# Substitutions in a minibinder against an MGT family glycosyltransferase

Target, an MGT family glycosyltransferase from Bacillaceae (possibly one domain of it): MSKVLFFNFPGEGHINPTIALVEELIQRGEEVIYYCVEEYRKKIEKTKATFRAYENFMSRVDIMKRMNEKTNPLEMALRITKATDEIVADILEEIREEEYDYVIYDNNFTAGWIIADILNLPKISSCTTFAMNELVYAGVMNMKNQIDKESPMYQEIMAMYKK

Starting binder, 63 residues: SRAYLLFRLIHPLIFLINTVSEMYEEAVNAGDYEKAERKYESLQDFIAQYEKVKREYREALRQ

Structure prediction before any mutation:
């Protein structure tokens, strides 16, 4: 009986393809904790997954709604990266007393693989768009990269998030 | 590390490229060809930034 952390990016194109997968996992007896935004709570809860909301996600990444022709690509990418770090910190604090077996995450939302690496969990990327397949290493169910918890890199990352 | 920071930018840039591409297609479908031209120019800017970050990431991995 596995317990799964599932991190998705808000959007019909990201969430709809995951519904059948989550229903299958639950039918096989796995427990799924599915992170997204409140807009998608009802759709996700129909799968019998446990829904959790990202704290303040929309205020952190809402710059997409205000895009115009003179938008600086690097600045927008940096803002999304910073919002990702803040979400990672919030989630790690929320789950600090919980145990999980693996992570599934949307390939456009890297908080999931960061969390999986910090927790030394197997991770699977959910690839939901065609344009990103060549840059995403899709693991079907299991990714073999794991972080050594005794490594200086892991300890440095954990110190950053605990502060 | 520089490689780690550059890697962190790759996925956000891919997402932004997809978003601007959708805006372009919507403008074309609506017949708003002036907006479509502006979105196409923006898309070129996002792709250029993405290619630059990707190139610098590959270089950082060699160091």
């Amino acid at each position: 009986m596995s317990k799964v952390l599932f991190f998705n990016f808000p959007g019909e194109g990201h969430i709809n393809p995951t519904i059948a997968l989550v229903e299958e996992l639950i039918q096989r007896g796995e427990e799924v904790i599915y992170y997204c935004v409140e807009e998608y709570r009802k759709k996700i809860e129909k799968t019998k997954a446990t829904f959790r909301a990202y704290e303040n996600f929309m205020s952190r990444v809402d710059i997409m709604k205000r895009m115009n022709e003179k938008t600086n690509p690097l600045e927008m990418a940096l803002r999304i990266t910073k919002a990702t770090d803040e979400i990672v910190a919030d989630i790690l604090e929320e789950i600090r007393e919980e145990e999980y077996d693996y992570v599934i995450y949307d390939n456009n939302f890297t908080a999931g693989w960061i969390i999986a690496d910090i927790l030394n969990l197997p991770k699977i990327s959910s690839c939901t768009t065609f344009a990103m397949n060549e840059l995403v290493y899709a693991g079907v169910m299991n990714m073999k990269n794991q972080i050594d918890k005794e490594s200086p890199m892991y300890q440095e990352i954990m110190a950053m998030y605990k502060k | 590390s520089r490689a780690y920071l550059l890697f962190r930018l790759i996925h956000p840039l891919i997402f932004l490229i997809n978003t601007v591409s959708e805006m372009y297609e919507e403008a074309v479908n609506a017949g708003d060809y002036e907006k479509a031209e502006r979105k196409y120019e923006s898309l070129q800017d996002f792709i250029a930034q993405y290619e630059k970050v990707k190139r610098e990431y590959r270089e950082a991995l060699r160091q």

The site was mostly helical and largely nonpolar. Binder helix 1 lay along target Met64, Ala77, Ile80 and Trp113, with binder Arg8 forming a salt bridge to target Asp85, while helix 2 met the target from Met67 to Met76. All structures and outcomes here are computed predictions, untested by experiment.

Each round made substitutions in the incumbent, the best binder so far, and was compared with it.

## Helix 1 and the loops at target Met132 and Asn107

Round 1 introduced Ile14Glu, and the prediction was improved binding. Both side chains lay against target Met132, so the local contacts did not explain the gain. A new salt bridge from binder Glu22 to target Arg60 may have helped. Glu14 was carried forward.

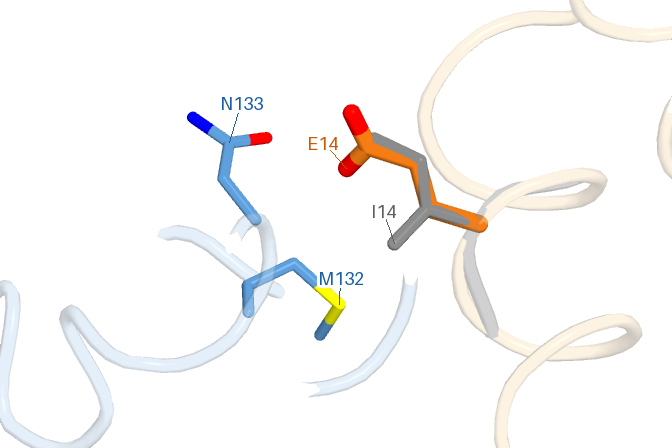
Ile14Glu beside target Met132 and Asn133, with the old side chain in gray (overlaid on the new pose), the new one in orange and the target in blue. Only one of the repeated predictions is pictured each time, with dashes for its possible hydrogen bonds; the text counts only contacts that most of the models share.

In round 2, after His11Arg, Ser21Tyr, Ser42Leu and Tyr50His, predicted binding improved. The pose shifted. Binder Arg11 kept the contact with target Thr110 and hydrogen-bonded to Asn107. Where the serines had offered little, Tyr21 reached target Val136, Val140 and Met143, and Leu42 met target Asn68. Position 50 still had no steady partner. The larger side chains plausibly extended the interface, though none was tested alone. All four were retained.

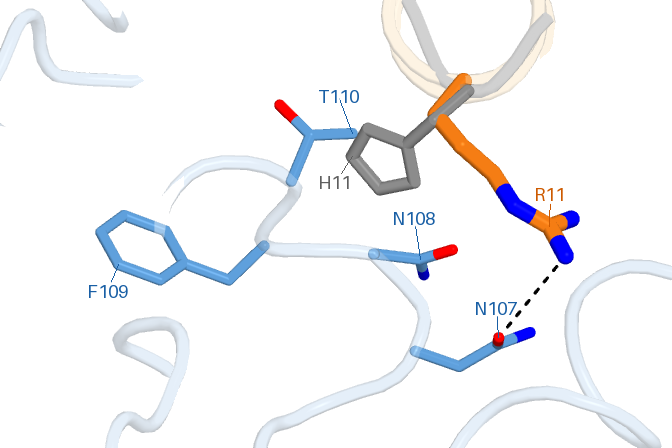
His11Arg with target Asn107, Asn108, Phe109 and Thr110.

## The methionine-rich face

Following Leu13Met, Thr19Tyr and Asp45Ala in round 3, the binder was expected to bind less tightly. Binder Met13 kept target Pro73 and Ala77, position 45 remained peripheral, and Tyr19 added target Met67 to Met64. However, binder Arg8 lost its hydrogen bond to the target Thr81 backbone, and Pro12 left target Ala77 and Ile80, suggesting a less well seated helix. The set was discarded.

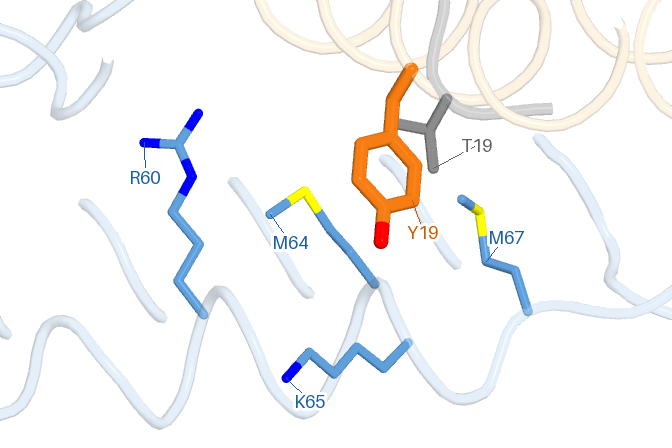
Thr19Tyr among target Arg60, Met64, Lys65 and Met67.

With Leu16Asn in round 4, the modelled interaction was severely undermined. Leucine had contacted target Met67, Met76, Ala77 and Ile80, whereas asparagine reached only the methionines. A polar amide probably filled this hydrophobic pocket poorly and was costly to remove from water. Leu16 stayed.

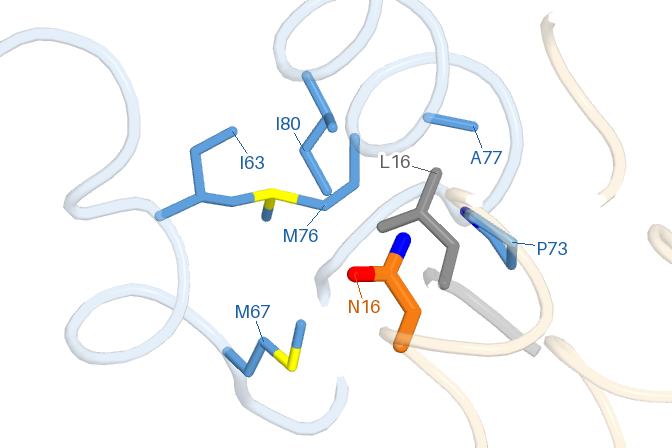
Leu16Asn amid target Met67, Met76, Ala77 and Ile80.

The round 5 binder, with Glu37Ala, Leu42Gln and Gln49Glu, was predicted to bind about as avidly as the incumbent. Binder Gln42 traded contact with target Asn68 for contact with Met67 and a hydrogen bond to its backbone, perhaps an even exchange. Glu49 kept target Pro73 and Leu74, and position 37 had no steady contact either way. The incumbent stood.

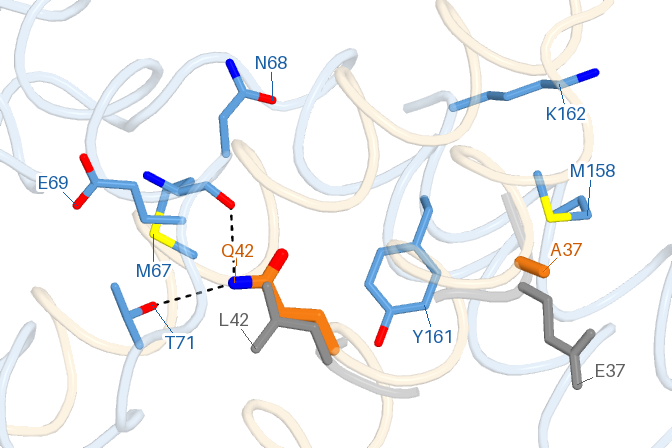
Leu42Gln and Glu37Ala, shown with target residues including Met67, Asn68, Glu69 and Tyr161.

For Thr19Trp, Lys39Tyr and Glu41Trp in round 6, the computed result was poorer binding. Binder Trp19 spread from target Met64 to Lys65 and Met67, the pose shifted, and Trp41 found no steady partner. Replacing Lys39 removed a salt bridge to target Glu69, and the one between binder Glu22 and target Arg60 also disappeared. Either aromatic bulk or lost charge pairing could have been responsible, and the set was dropped.

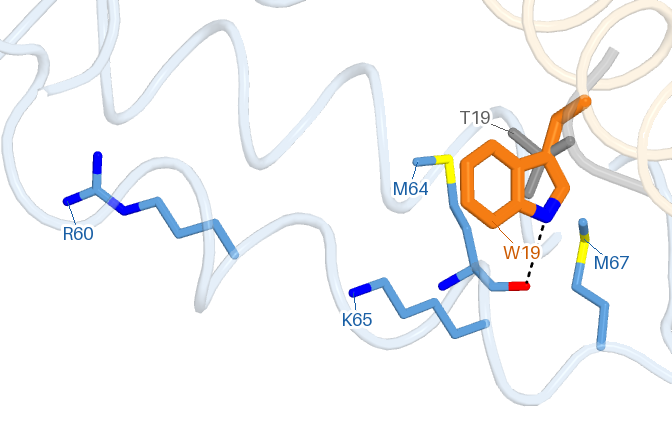
Thr19Trp near target Arg60, Met64, Lys65 and Met67.

## The middle of helix 1 and target Ile80

In round 7, after Pro12Tyr, Leu16Phe and Val20Arg, predicted binding deteriorated sharply. The model could not place the binder reliably, so no new contacts could be assigned. The original residues had covered target Met67, Met76, Ala77 and Ile80, a nonpolar surface that may not have accommodated two rings and a charge. None was adopted.

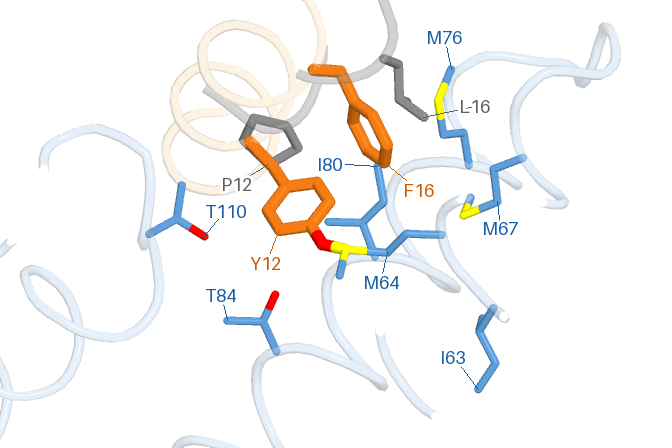
Leu16Phe and Pro12Tyr with target residues including Met64, Met67, Met76 and Ile80.

Following Phe15Leu, Thr19Met and Gln49Met in round 8, tighter binding was expected. The pose shifted, and binder Leu15 met target Asn108 in place of Phe9, Arg60, Ile63 and Ile80. Met19 took over target Arg60 and Ile63 while keeping Met64, and Met49 offered target Pro73 and Leu74 a more hydrophobic partner. A flexible methionine may have suited position 19 better than the earlier rings, though its effect was not isolated. All three entered the incumbent.

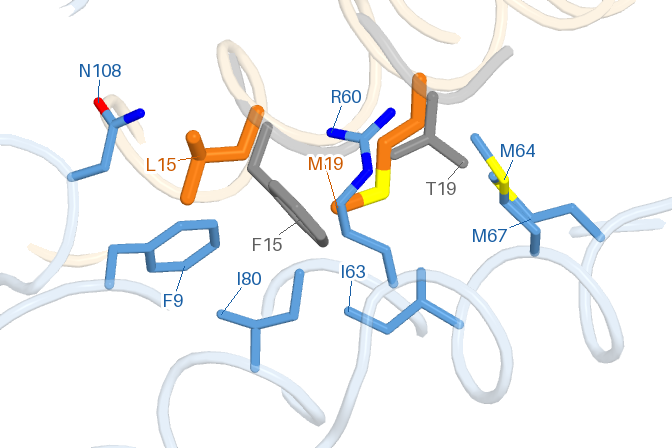
Phe15Leu and Thr19Met among target Phe9, Arg60, Ile63, Met64, Ile80 and Asn108.

With Pro12Ile, Leu15Met and Asp45Glu in round 9, the modelled interaction was greatly weakened. Binder Ile12 added target Thr81 to Ala77 and Ile80, and Glu45 reached target Pro73, but Met15 only grazed the target. Binder Arg11 also lost target Thr110, and Leu16 lost target Met67. The branched isoleucine may have crowded the close approach between the helices. The set was rejected.

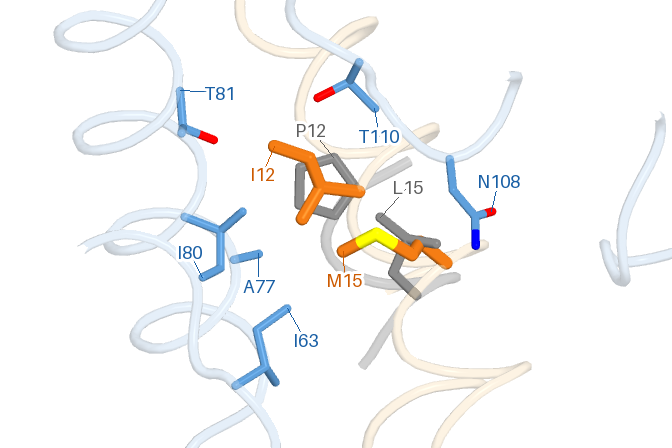
Pro12Ile and Leu15Met with target Ala77, Ile80, Thr81 and Asn108.

The round 10 binder, with Phe7Tyr, was expected to bind as avidly as the incumbent. Either ring rested on target Trp113, and the added hydroxyl gained no hydrogen bond to the target. Phe7 was kept.

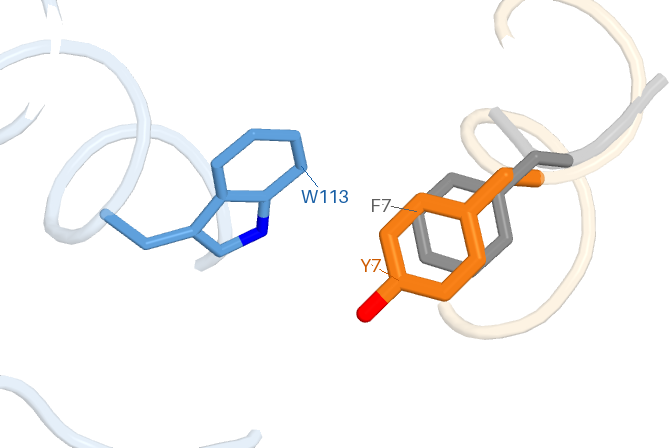
Phe7Tyr beside target Trp113.

For Pro12Ala, Tyr40Phe and Glu51Phe in round 11, the computed result was stronger binding. Binder Ala12 preserved the contacts with target Ala77 and Ile80, and binder Arg11 gained a hydrogen bond to the target Asn107 backbone. Position 40 lost target Met143, while position 51, previously unpartnered, met target Met141. Both alanine's greater compatibility with a helix and the new hydrophobic contact could have contributed. All three were carried forward.

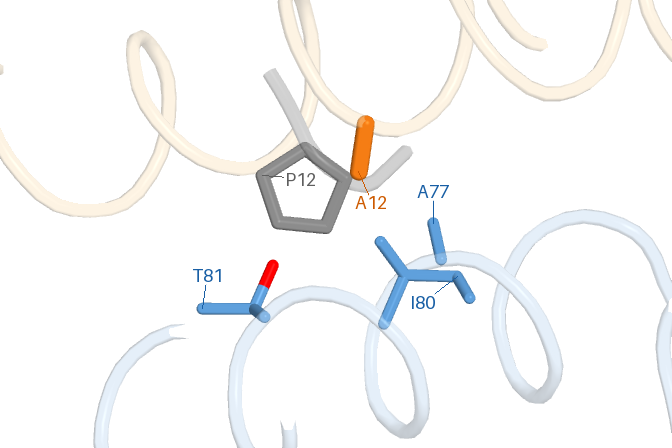
Pro12Ala facing target Ala77, Ile80 and Thr81.

## The interface around target Val140, Met67 and Asn108

In round 12, after Leu16Phe, Ile47Lys, Ala48Ile and Val53Phe, predicted binding deteriorated greatly. Binder Phe16 gained target Met67 but lost Ala77. Lys47 hydrogen-bonded to target Tyr137 through backbone but gave up Val136, bringing charge to a hydrophobic patch. Ile48 merely brushed target Tyr137, and Phe53 reached target Leu74. As in round 7, an oversized residue 16 was a possible cause. The incumbent was unchanged.

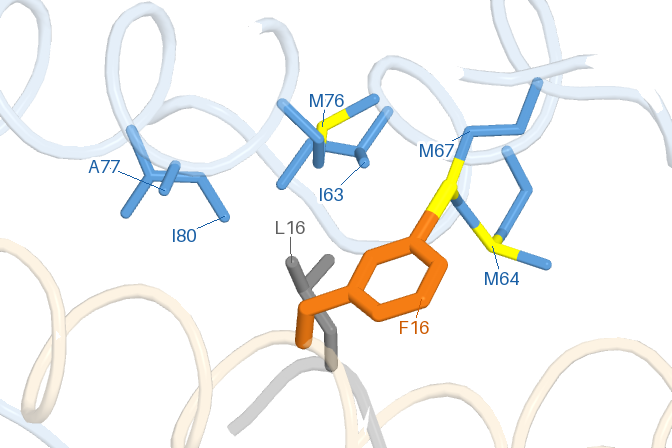
Leu16Phe surrounded by target Met64, Met67, Met76, Ala77 and Ile80.

Following Ala48Val in round 13, the binder was expected to bind about as tightly as before. Valine reached target Lys144, where alanine had no steady contact, but this peripheral addition apparently counted for little. Ala48 remained.

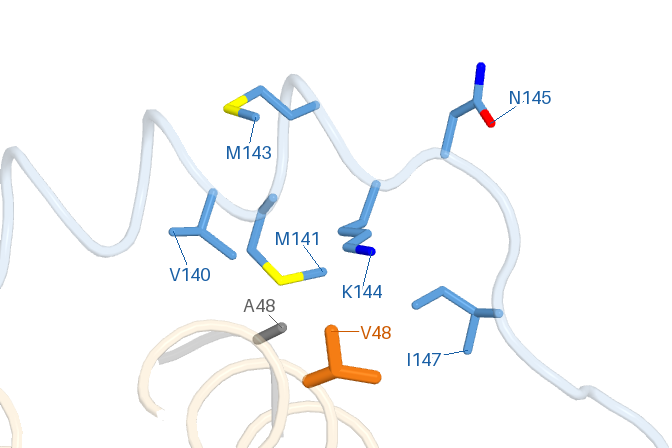
Ala48Val near target Val140, Met141 and Lys144.

With Tyr4Glu, Phe7Tyr, Leu42Gln and Met49Glu in round 14, the modelled interaction was undermined. Binder position 4 remained marginal, Tyr7 kept target Trp113, and Gln42 again hydrogen-bonded to the target Met67 backbone. Glu49 put a charge against target Pro73 and Leu74, and binder Arg11 lost its bond to the target Asn107 backbone. Gln42 and Glu49 had been tolerated together in round 5, but the glutamate now displaced methionine, possibly a greater sacrifice. The set was not kept.

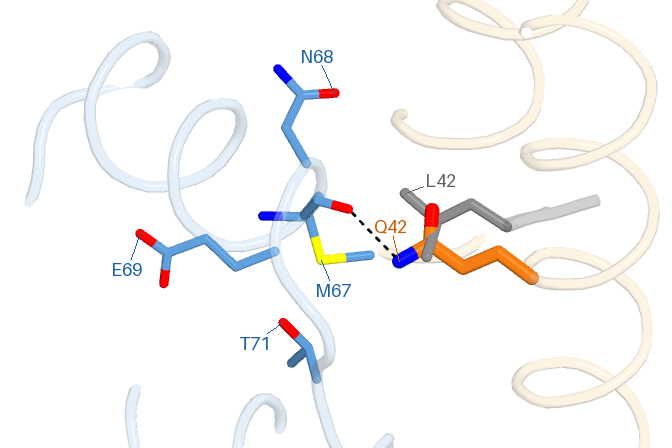
Leu42Gln beside target Met67, Asn68, Glu69 and Thr71.

The round 15 binder, with Leu15Glu, was predicted to bind about as avidly as the incumbent. Glutamate kept target Asn108 and lost Phe9, but formed a salt bridge with target Arg60 and hydrogen bonds with Thr110. These may only have repaid the cost of partly burying a charge. Leu15 stayed.

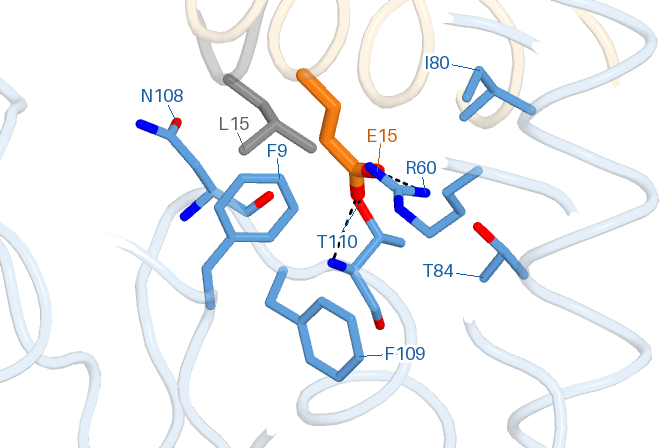
Leu15Glu with target Phe9, Arg60, Asn108 and Thr110.

For Arg8Lys, Leu15Ile and Ile47Trp in round 16, the computed result was weaker binding. Binder Lys8 preserved the salt bridge to target Asp85 but lost the hydrogen bond to the Thr81 backbone, which arginine's broad guanidinium may have been better shaped to make simultaneously. Ile15 kept leucine's partners, Trp47 exchanged target Val140 for Met132, and binder Met19 lost target Met64. The effects could not be separated, and the set was dropped.

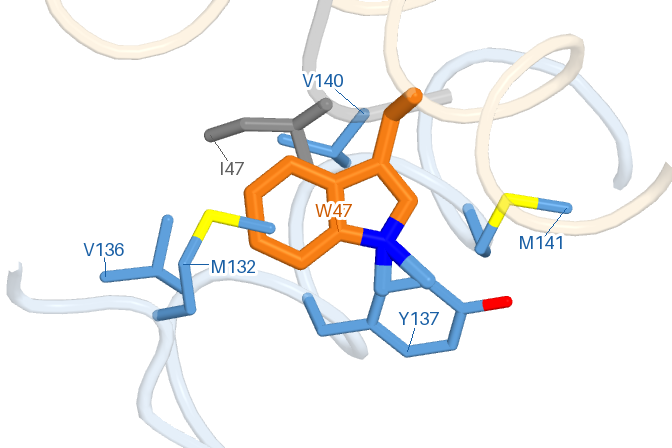
Ile47Trp with target Met132, Val136, Tyr137, Val140 and Met141.

## The complete interface

The round 11 design was the best overall, with a confidently modelled interface and far better predicted binding than the start. It carried Ile14Glu from round 1 together with the substitutions of rounds 2, 8 and 11.

Final binder: SRAYLLFRLIRALELLINMVYEMYEEAVNAGDYEKAERKFELLQDFIAMHFKVKREYREALRQ

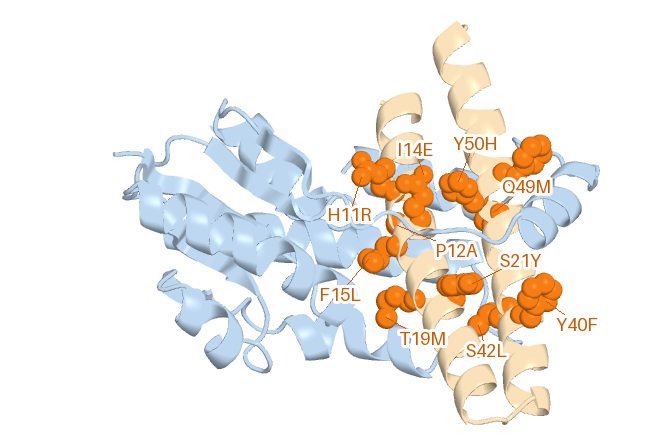
The whole final complex, with the target in pale blue, the binder in pale orange and side chains that differ from the start as orange spheres.

The predictions favored a closely fitted hydrophobic core on helix 1, with binder Leu9, a small Ala12, Leu13 and Leu16 covering the target from Pro73 to Ile80, and flexible Met19 against target Met64. Flanking it were an aromatic at binder position 7 for target Trp113, Arg8 for target Thr81 and Asp85, and Arg11 for target Asn107. Binder position 15 accepted leucine or a well-paired glutamate, and glutamate was preferred to isoleucine at 14. On helix 2, the favored side chains were nonpolar: Leu42, Phe46 and Met49 along target Met67 to Met76, and Ile47 and Phe51 along target Val136 to Met141.

The clearest thing to avoid was polar asparagine at binder position 16. Phenylalanine there, bulk at 12, aromatics at 19, lysine at 8, and lysine or tryptophan at 47 also accompanied poorer predicted binding, although only in combination with other substitutions.